# Substitutions in a nanobody against NrdH-redoxin

The starting design is a 125-residue nanobody (VHH) that sits against a helix and neighbouring loops of NrdH-redoxin from Bacillaceae. All structures and binding effects here are computed, and none has been measured.

Target sequence: MKKEVIIYTTTLCSVCAMVKTFFTNLNIPFQEVNIDFNPLAMVKLVSKTFRLTVPQTNINGEWVFGFNPGLMLEKWNALIK

Starting binder: QVQLVESGGGSVQAGGSLRLSCAASGQTSSIDLMGWFRQAPGKEREGVAALETSDGKPYYADSVKGRFTVSLDNAKNTVYLQMNSLKPEDTALYYCAALNAKRGLGKFMSLYAYWGQGTQVTVSA

In silico complex, binder last:
Amino acid sequence: MKKEVIIYTTTLCSVCAMVKTFFTNLNIPFQEVNIDFNPLAMVKLVSKTFRLTVPQTNINGEWVFGFNPGLMLEKWNALIK
Amino acid sequence: QVQLVESGGGSVQAGGSLRLSCAASGQTSSIDLMGWFRQAPGKEREGVAALETSDGKPYYADSVKGRFTVSLDNAKNTVYLQMNSLKPEDTALYYCAALNAKRGLGKFMSLYAYWGQGTQVTVSA
């Protein structure tokens, strides 16, 4: 199974930057989806999570909301085992 | 710029049904998603059901799948929530929400949504 990290962000989101920095410092690649430039992605995100806040991070199907490095690392480490 | 008016709340016994309505007015052409959230006392607000206004594709929280049906009357800009087989845990203040995904530039995502004032649903055992 391929590991994927997708971070949903907006343009002026300092917490989103913290999440991106977390994965960057761990050399974990990620895709960023900035919903300010992708209304369809915003609609699909909210329809899946029912959350109106960013960041929302999908780690191969598992969701982490906000900046939660313990849970982000837990989901990343558990995924491929 | 968009106003939402809910109706249809009330009290029922477990196993009963209610139908909630949410009429949208104002600049409704900008709405991409309409739906329902609920908040029980002492709990965080949670999503219940929503649909995409473009094609009516519905989405449901796992706790309500098979019991609730969300639908849209495009001509009236009104979304409905048919709630069947109600349980005491469905007791909550139900809010209609509408989302304009195109207005997100540089703002908190919570500012993309319009909210009604809520309608109470009470399900007794």

Numbering runs sequentially along each chain, not by an antibody scheme. In CDR1, binder D32 and L33 rest on V43 of the target helix. In CDR2, E52 forms a salt bridge with target K44, and Y59 hydrogen-bonds to the same lysine. Binder F37 and A50 meet target F50. In CDR3, M109 lies against target I35, M42 and L52 through V54, while S110 pairs backbones with target L52.

Each design is made from, and compared with, the best so far, called the template.

## G106L/M109G/L111I

Under G106L/M109G/L111I, predicted binding is better, and this design becomes the template. Binder G109 gives up methionine's packing but makes a backbone hydrogen bond with target V54. Position 111, previously without steady contact, now covers target I35, M42 and L52 and pairs backbones with L52. Binder L106 only grazes target T10. CDR3 seems to have settled differently, though no one substitution can take the credit.

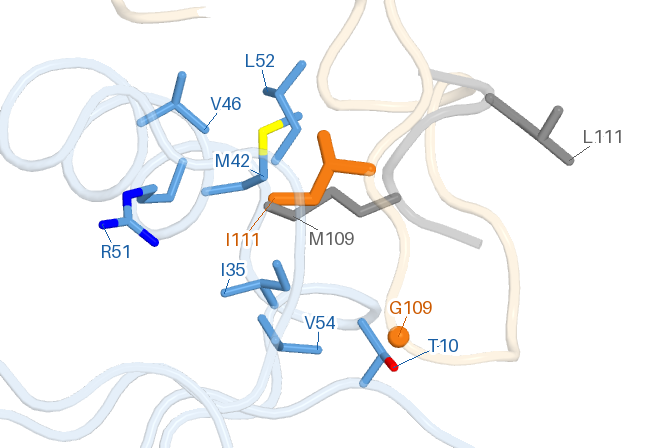
M109G and L111I near target I35, M42, L52 and V54, with old side chains gray, new ones orange and target residues blue. Here and below, any dashes link polar atoms that lie close in one sampled model; the description keeps to bonds found in a majority of the models.

## Y59N

If Y59N is tested, it should come out ahead of the template, so it is carried forward. The smaller asparagine still touches target S47 but loses tyrosine's hydrogen bond to K44. Binder K57 also ceases to sit near target K44, and relief of that repulsion between positive charges may explain the gain.

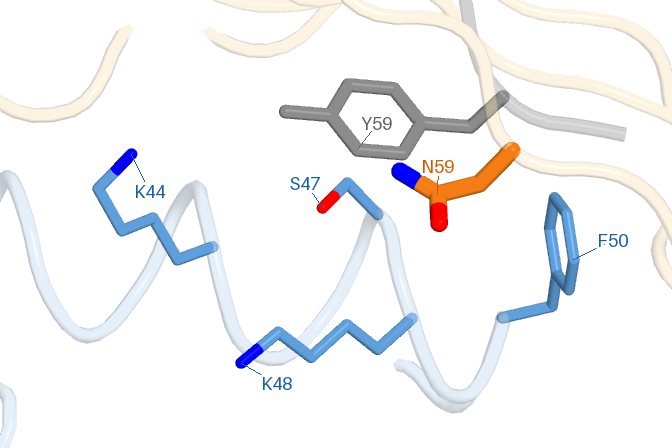
Y59N beside target K44, S47, K48 and F50.

## D32V/L33W/L105G

With D32V/L33W/L105G, the binder's modelled hold on the target loosens sharply. Binder V32 still meets target V43, and W33 reaches F50 and hydrogen-bonds to S47. However, G105 abandons target T10, I35 and D36, the binder shifts, and the backbone bonds to L52 and V54 disappear. The new helix contacts apparently cannot repay those losses.

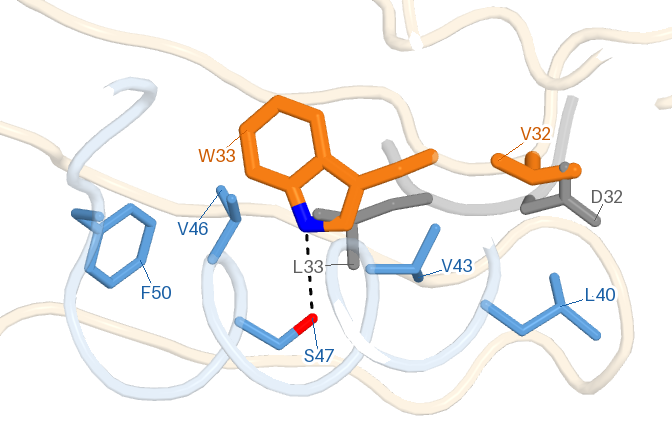
L33W and D32V near target V43, V46, S47 and F50.

## L99G/L105Y/G109N

The thing to know about L99G/L105Y/G109N is that it greatly weakens the predicted interaction. No reliable binding arrangement emerges, so there are no new contacts to read. In the template, binder L99 rests on target V46 and L105 on T10, I35 and D36. Removing one leucine side chain and enlarging the other could spoil both fits.

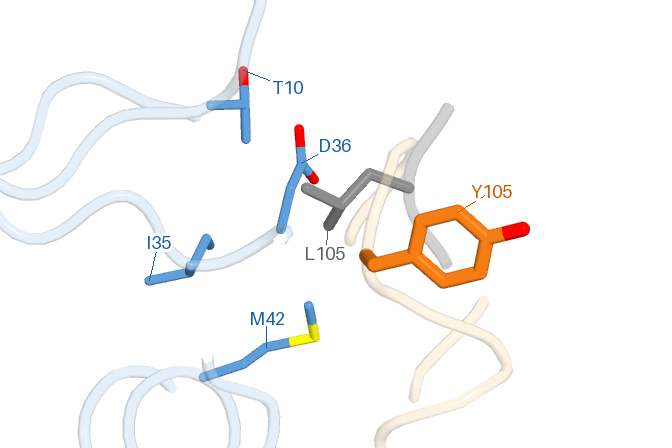
L105Y with target T10, I35, D36 and M42.

## L33P/L99W/G109V

Introducing L33P/L99W/G109V greatly decreases predicted affinity, and the binder cannot be placed with confidence. Both replaced leucines touched target V46. Proline restricts the backbone, tryptophan needs much more room, and a branched valine might hinder the pairing of binder 109 with target V54. Any of these could be responsible.

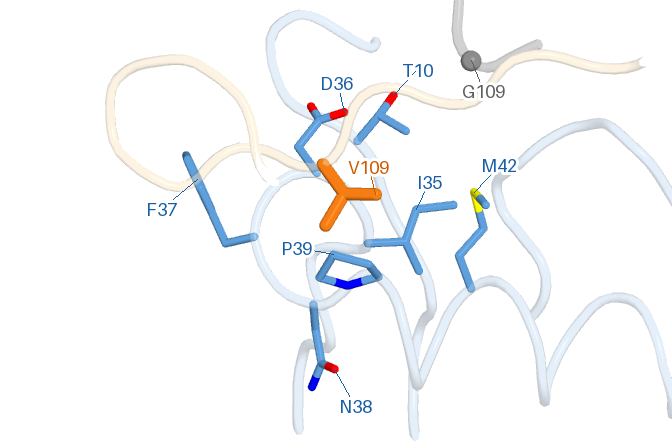
G109V laid onto the template's pose, near target T10, I35 and M42.

## L33F/N100H/G109I

Once L33F/N100H/G109I is in the sequence, expected affinity is much lower, again without a dependable pose. Binder N100 only brushed target M42, whereas L33 lay on the helix and G109 bonded to V54. Added bulk at those two closer positions is a plausible but unproven cause.

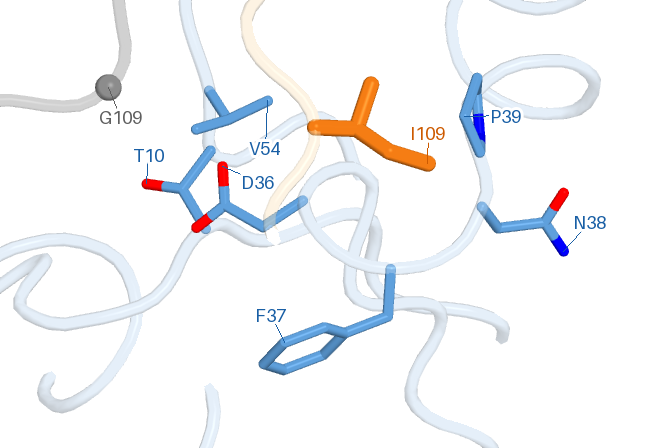
G109I laid onto the template's pose, near target T10, D36 and V54.

## N100S/F108K/G109N

Under N100S/F108K/G109N, computed binding improves, making this the new template. Binder F108 had no steady partner, but K108 lies against target L12 and makes a hydrogen bond to T10 involving backbone. Binder N109 keeps the bond to target V54 and adds contact with C13. S100 remains marginal, and L33 loses target V43. The wider reach over the target's T10 to C13 loop probably helps. G109N also appeared in the much weaker L99G/L105Y/G109N, so its companions matter.

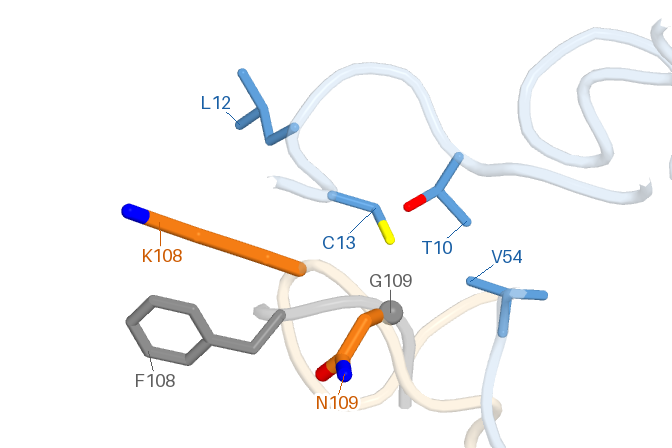
G109N and F108K against target T10, L12, C13 and V54.

## N59Y/A101P/N109D

If N59Y/A101P/N109D is tested, it should fall behind the template. In this template, binder N59 hydrogen-bonds to the backbone of target S47, a bond that tyrosine loses. Binder D109 keeps its pairing with target V54 but leaves C13, while P101 adds contact with M42. Either loss, or the new negative charge, may outweigh that addition.

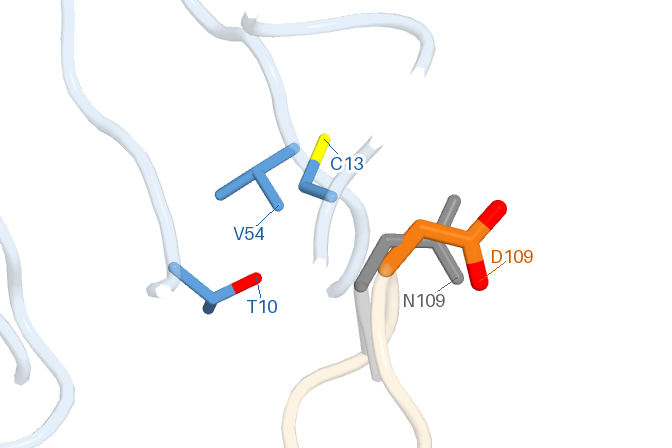
N109D beside target T10, C13 and V54.

## L99R/S100L/S110T

With L99R/S100L/S110T, the predicted grip loosens greatly, and no trustworthy pose is found. Binder S100 and S110 made only glancing contacts, so suspicion falls first on L99R. It puts a long, charged side chain where leucine met the nonpolar target V46, although its effect is not isolated.

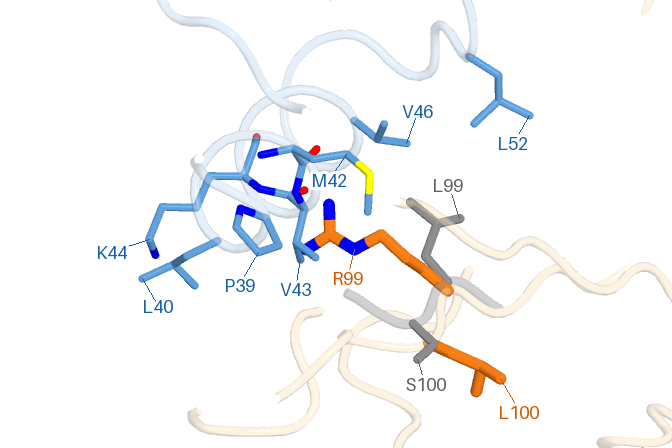
L99R and S100L laid onto the template's pose, near target M42, V43, V46 and L52.

## I111P

The thing to know about I111P is that, alone, it severely weakens the modelled interaction. Binder 111 loses its packing on target I35, M42 and L52 and its backbone bond to L52. Proline has no amide hydrogen to donate and constrains the loop, which likely explains this. The binder shifts toward target P39 and L40, and L105 and K108 lose their contacts with target T10.

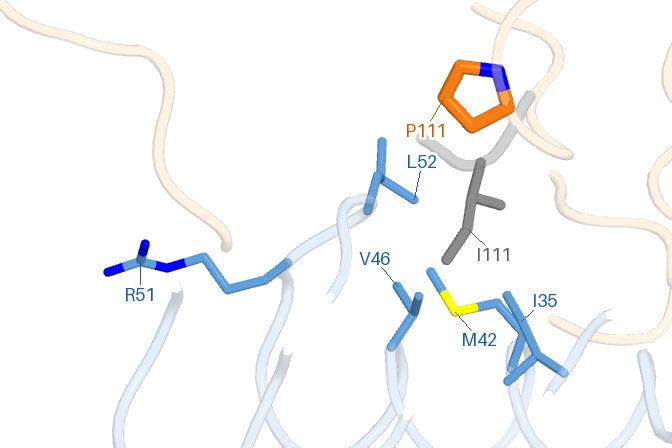
I111P with target I35, M42 and L52.

## L33D/E52D/S100M

Introducing L33D/E52D/S100M lowers predicted affinity substantially. Binder D33 gains a salt bridge to target K44 and a hydrogen bond to S47, D52 retains the bridge to K44, and M100 merely skims V43. Yet position 33 leaves target V46, the pose moves, and binder L105 comes off T10 and I35. Extra charge pairing seems a poor trade for the nonpolar fit.

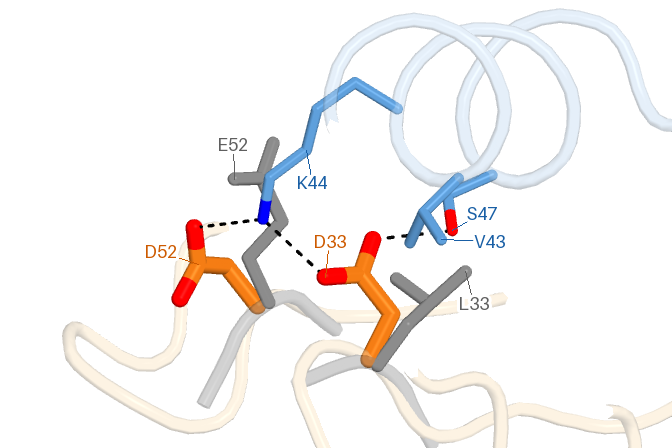
L33D and E52D near target V43, K44 and S47, with the old binder laid onto the new pose.

## A50N/I111W/A113I

Once A50N/I111W/A113I is in place, expected affinity is lower. Binder N50 adds a hydrogen bond to the backbone of target S47, and I113 settles against L52. Binder W111 keeps target I35 and M42 but loses both packing and backbone pairing with L52. The pose shifts, taking binder L105 and K108 off target T10. Tryptophan may be too large to sit as isoleucine does.

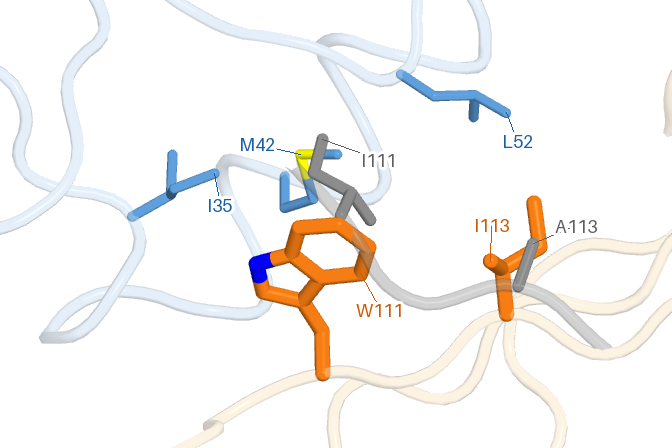
I111W and A113I near target I35, M42 and L52, with the old binder laid onto the new pose.

## I111L

Under I111L, predicted binding is worse. Leucine keeps the same target partners, I35, M42 and L52, and the backbone bond. Elsewhere, binder L105 loses target I35, while N109 gains contact with V54 and E52 with V43. These changes do not clearly explain the decline, but isoleucine's branching near the backbone may shape the loop better.

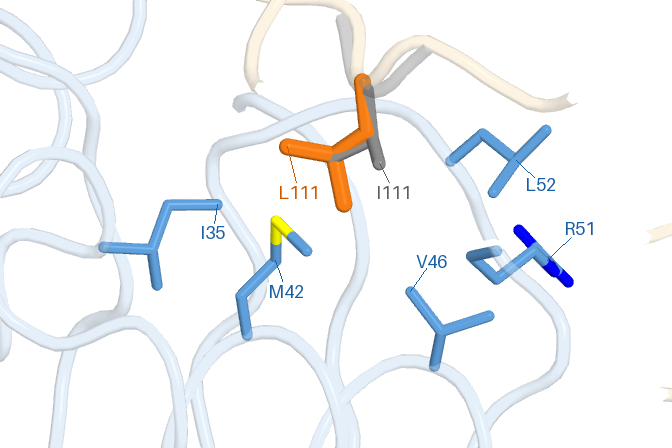
I111L against target I35, M42 and L52.

## L105Y/K108V/N109Y

If L105Y/K108V/N109Y is tested, it should finish far behind the template. Binder Y105 has no steady contact, V108 only grazes target D36, and Y109 lies on P39 instead of C13 and V54. In the shifted pose, binder I111 also loses target I35 and L52. Two added rings may be more than this stretch of CDR3 can accommodate.

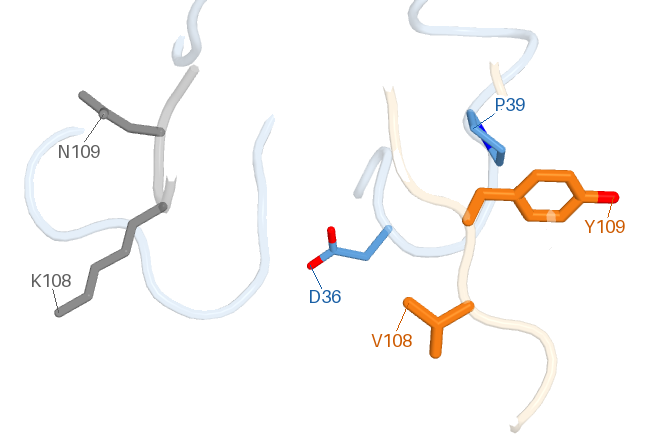
N109Y and K108V near target D36 and P39, with the old binder laid onto the new pose.

## G104D/K108I/I111N

With G104D/K108I/I111N, the computed hold becomes far looser. Binder D104 and N111 find no steady partners, and I108 trades target T10 and L12 for a faint touch on D36. The binder moves, and L105 and N109 lose packing too. A polar asparagine probably suits the nonpolar patch at target I35, M42 and L52 poorly, though the other substitutions may contribute.

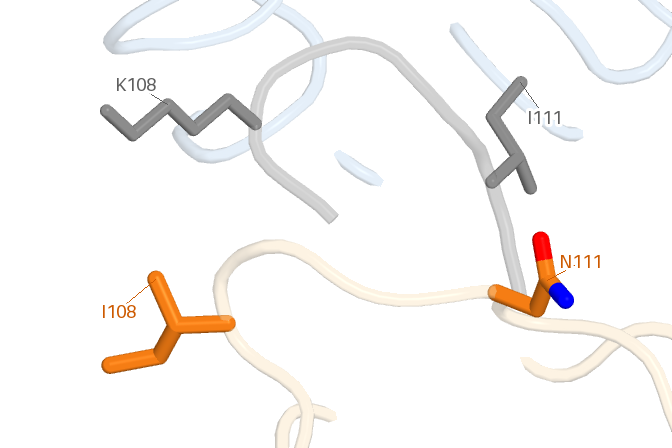
K108I and I111N, with the old binder laid onto the new pose and no target residue close enough to draw.

## L99M/L105G/K108Y

The thing to know about L99M/L105G/K108Y is that it weakens the predicted interaction markedly. Binder M99 keeps target V46 and adds L52. However, G105 leaves target T10 and I35, Y108 scarcely reaches T10, and N109 loses C13. The cost probably lies in releasing the target's T10 to C13 loop.

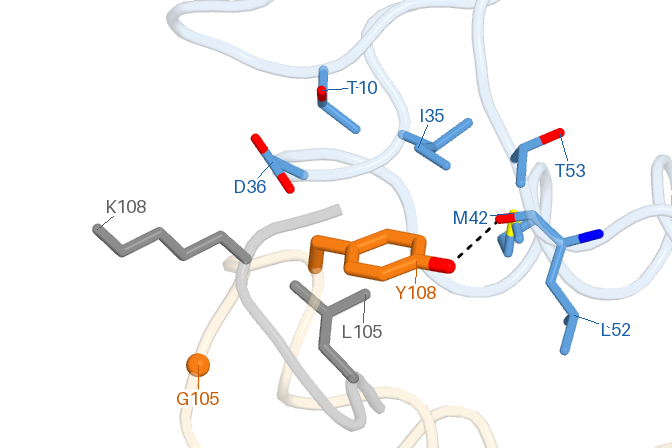
K108Y and L105G near target T10, I35 and D36, with the old binder laid onto the new pose.

## L33N

Introducing L33N alone causes a large drop in predicted affinity and leaves no credible pose. Binder L33 lay against target V46 and S47. Asparagine is similar in size but polar, which suggests that this spot needs leucine's nonpolar surface.

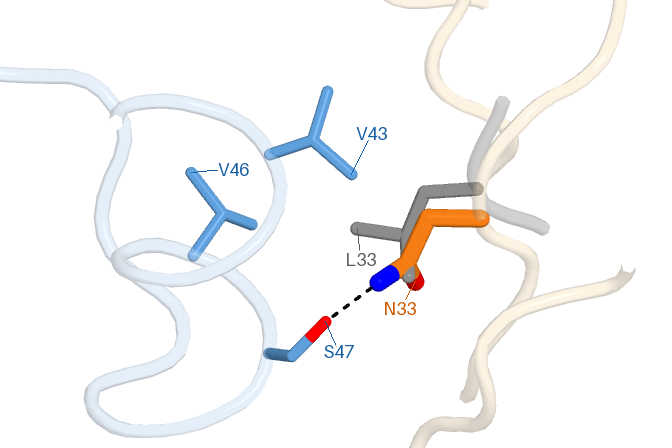
L33N beside target V43, V46 and S47.

## L33I/N59T/S100N

Once L33I/N59T/S100N is in the sequence, expected affinity is far lower. Binder I33 meets target M42 and V43 instead of V46 and S47, T59 loses the hydrogen bond to S47, and N100 has no steady contact. Binder L105 also leaves target I35. Shape may matter at 33 as well as polarity, but the loss at 59 prevents a firm conclusion.

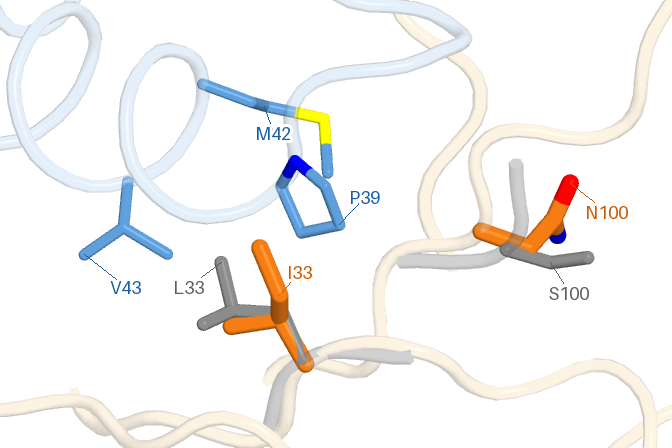
L33I and S100N near target P39, M42 and V43, with the old binder laid onto the new pose.

## The final design and what the target favors

The best design is the template established by N100S/F108K/G109N. Relative to the start, it carries Y59N/N100S/G106L/F108K/M109N/L111I. It is predicted to bind far better, with moderate confidence in the modelled interface.

Final binder: QVQLVESGGGSVQAGGSLRLSCAASGQTSSIDLMGWFRQAPGKEREGVAALETSDGKPNYADSVKGRFTVSLDNAKNTVYLQMNSLKPEDTALYYCAALSAKRGLLKKNSIYAYWGQGTQVTVSA

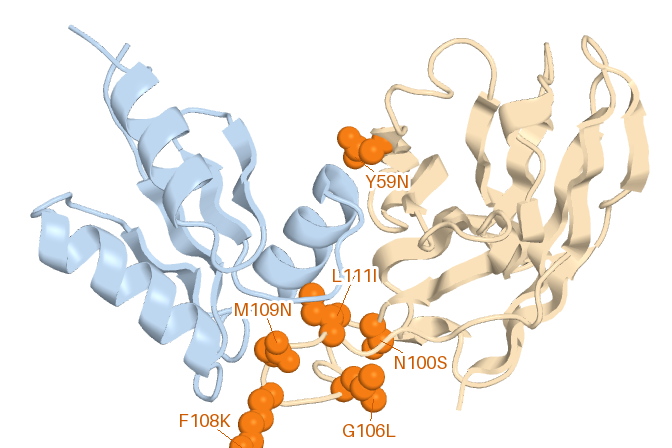
The final complex, with the target pale blue, the binder pale orange and side chains that differ from the start as orange spheres.

The predictions favor a CDR3 that pairs backbones with the target's loop, binder 109 with V54 and binder 111 with L52. Isoleucine at 111 covers target I35, M42 and L52 and does better than leucine or proline. Leucine at 105, lysine at 108 and asparagine at 109 extend the interface over target T10, L12 and C13, although their support comes only from combined substitutions.

On the target helix, the predictions favor leucines at binder 33 and 99 against V46, and asparagine over tyrosine at 59 beside S47. Binder E52 retains its salt bridge to target K44, and framework F37 and W115 rest on target F50 and L52, though none of these is tested alone.

The clearest things to avoid are proline at binder 111 and asparagine at 33. Designs with other replacements at 33, any replacement tried at 99 or 105, or large or branched side chains at 109 also fare poorly. New contacts are not predicted to pay when they come with CDR3 slipping off the target's loops.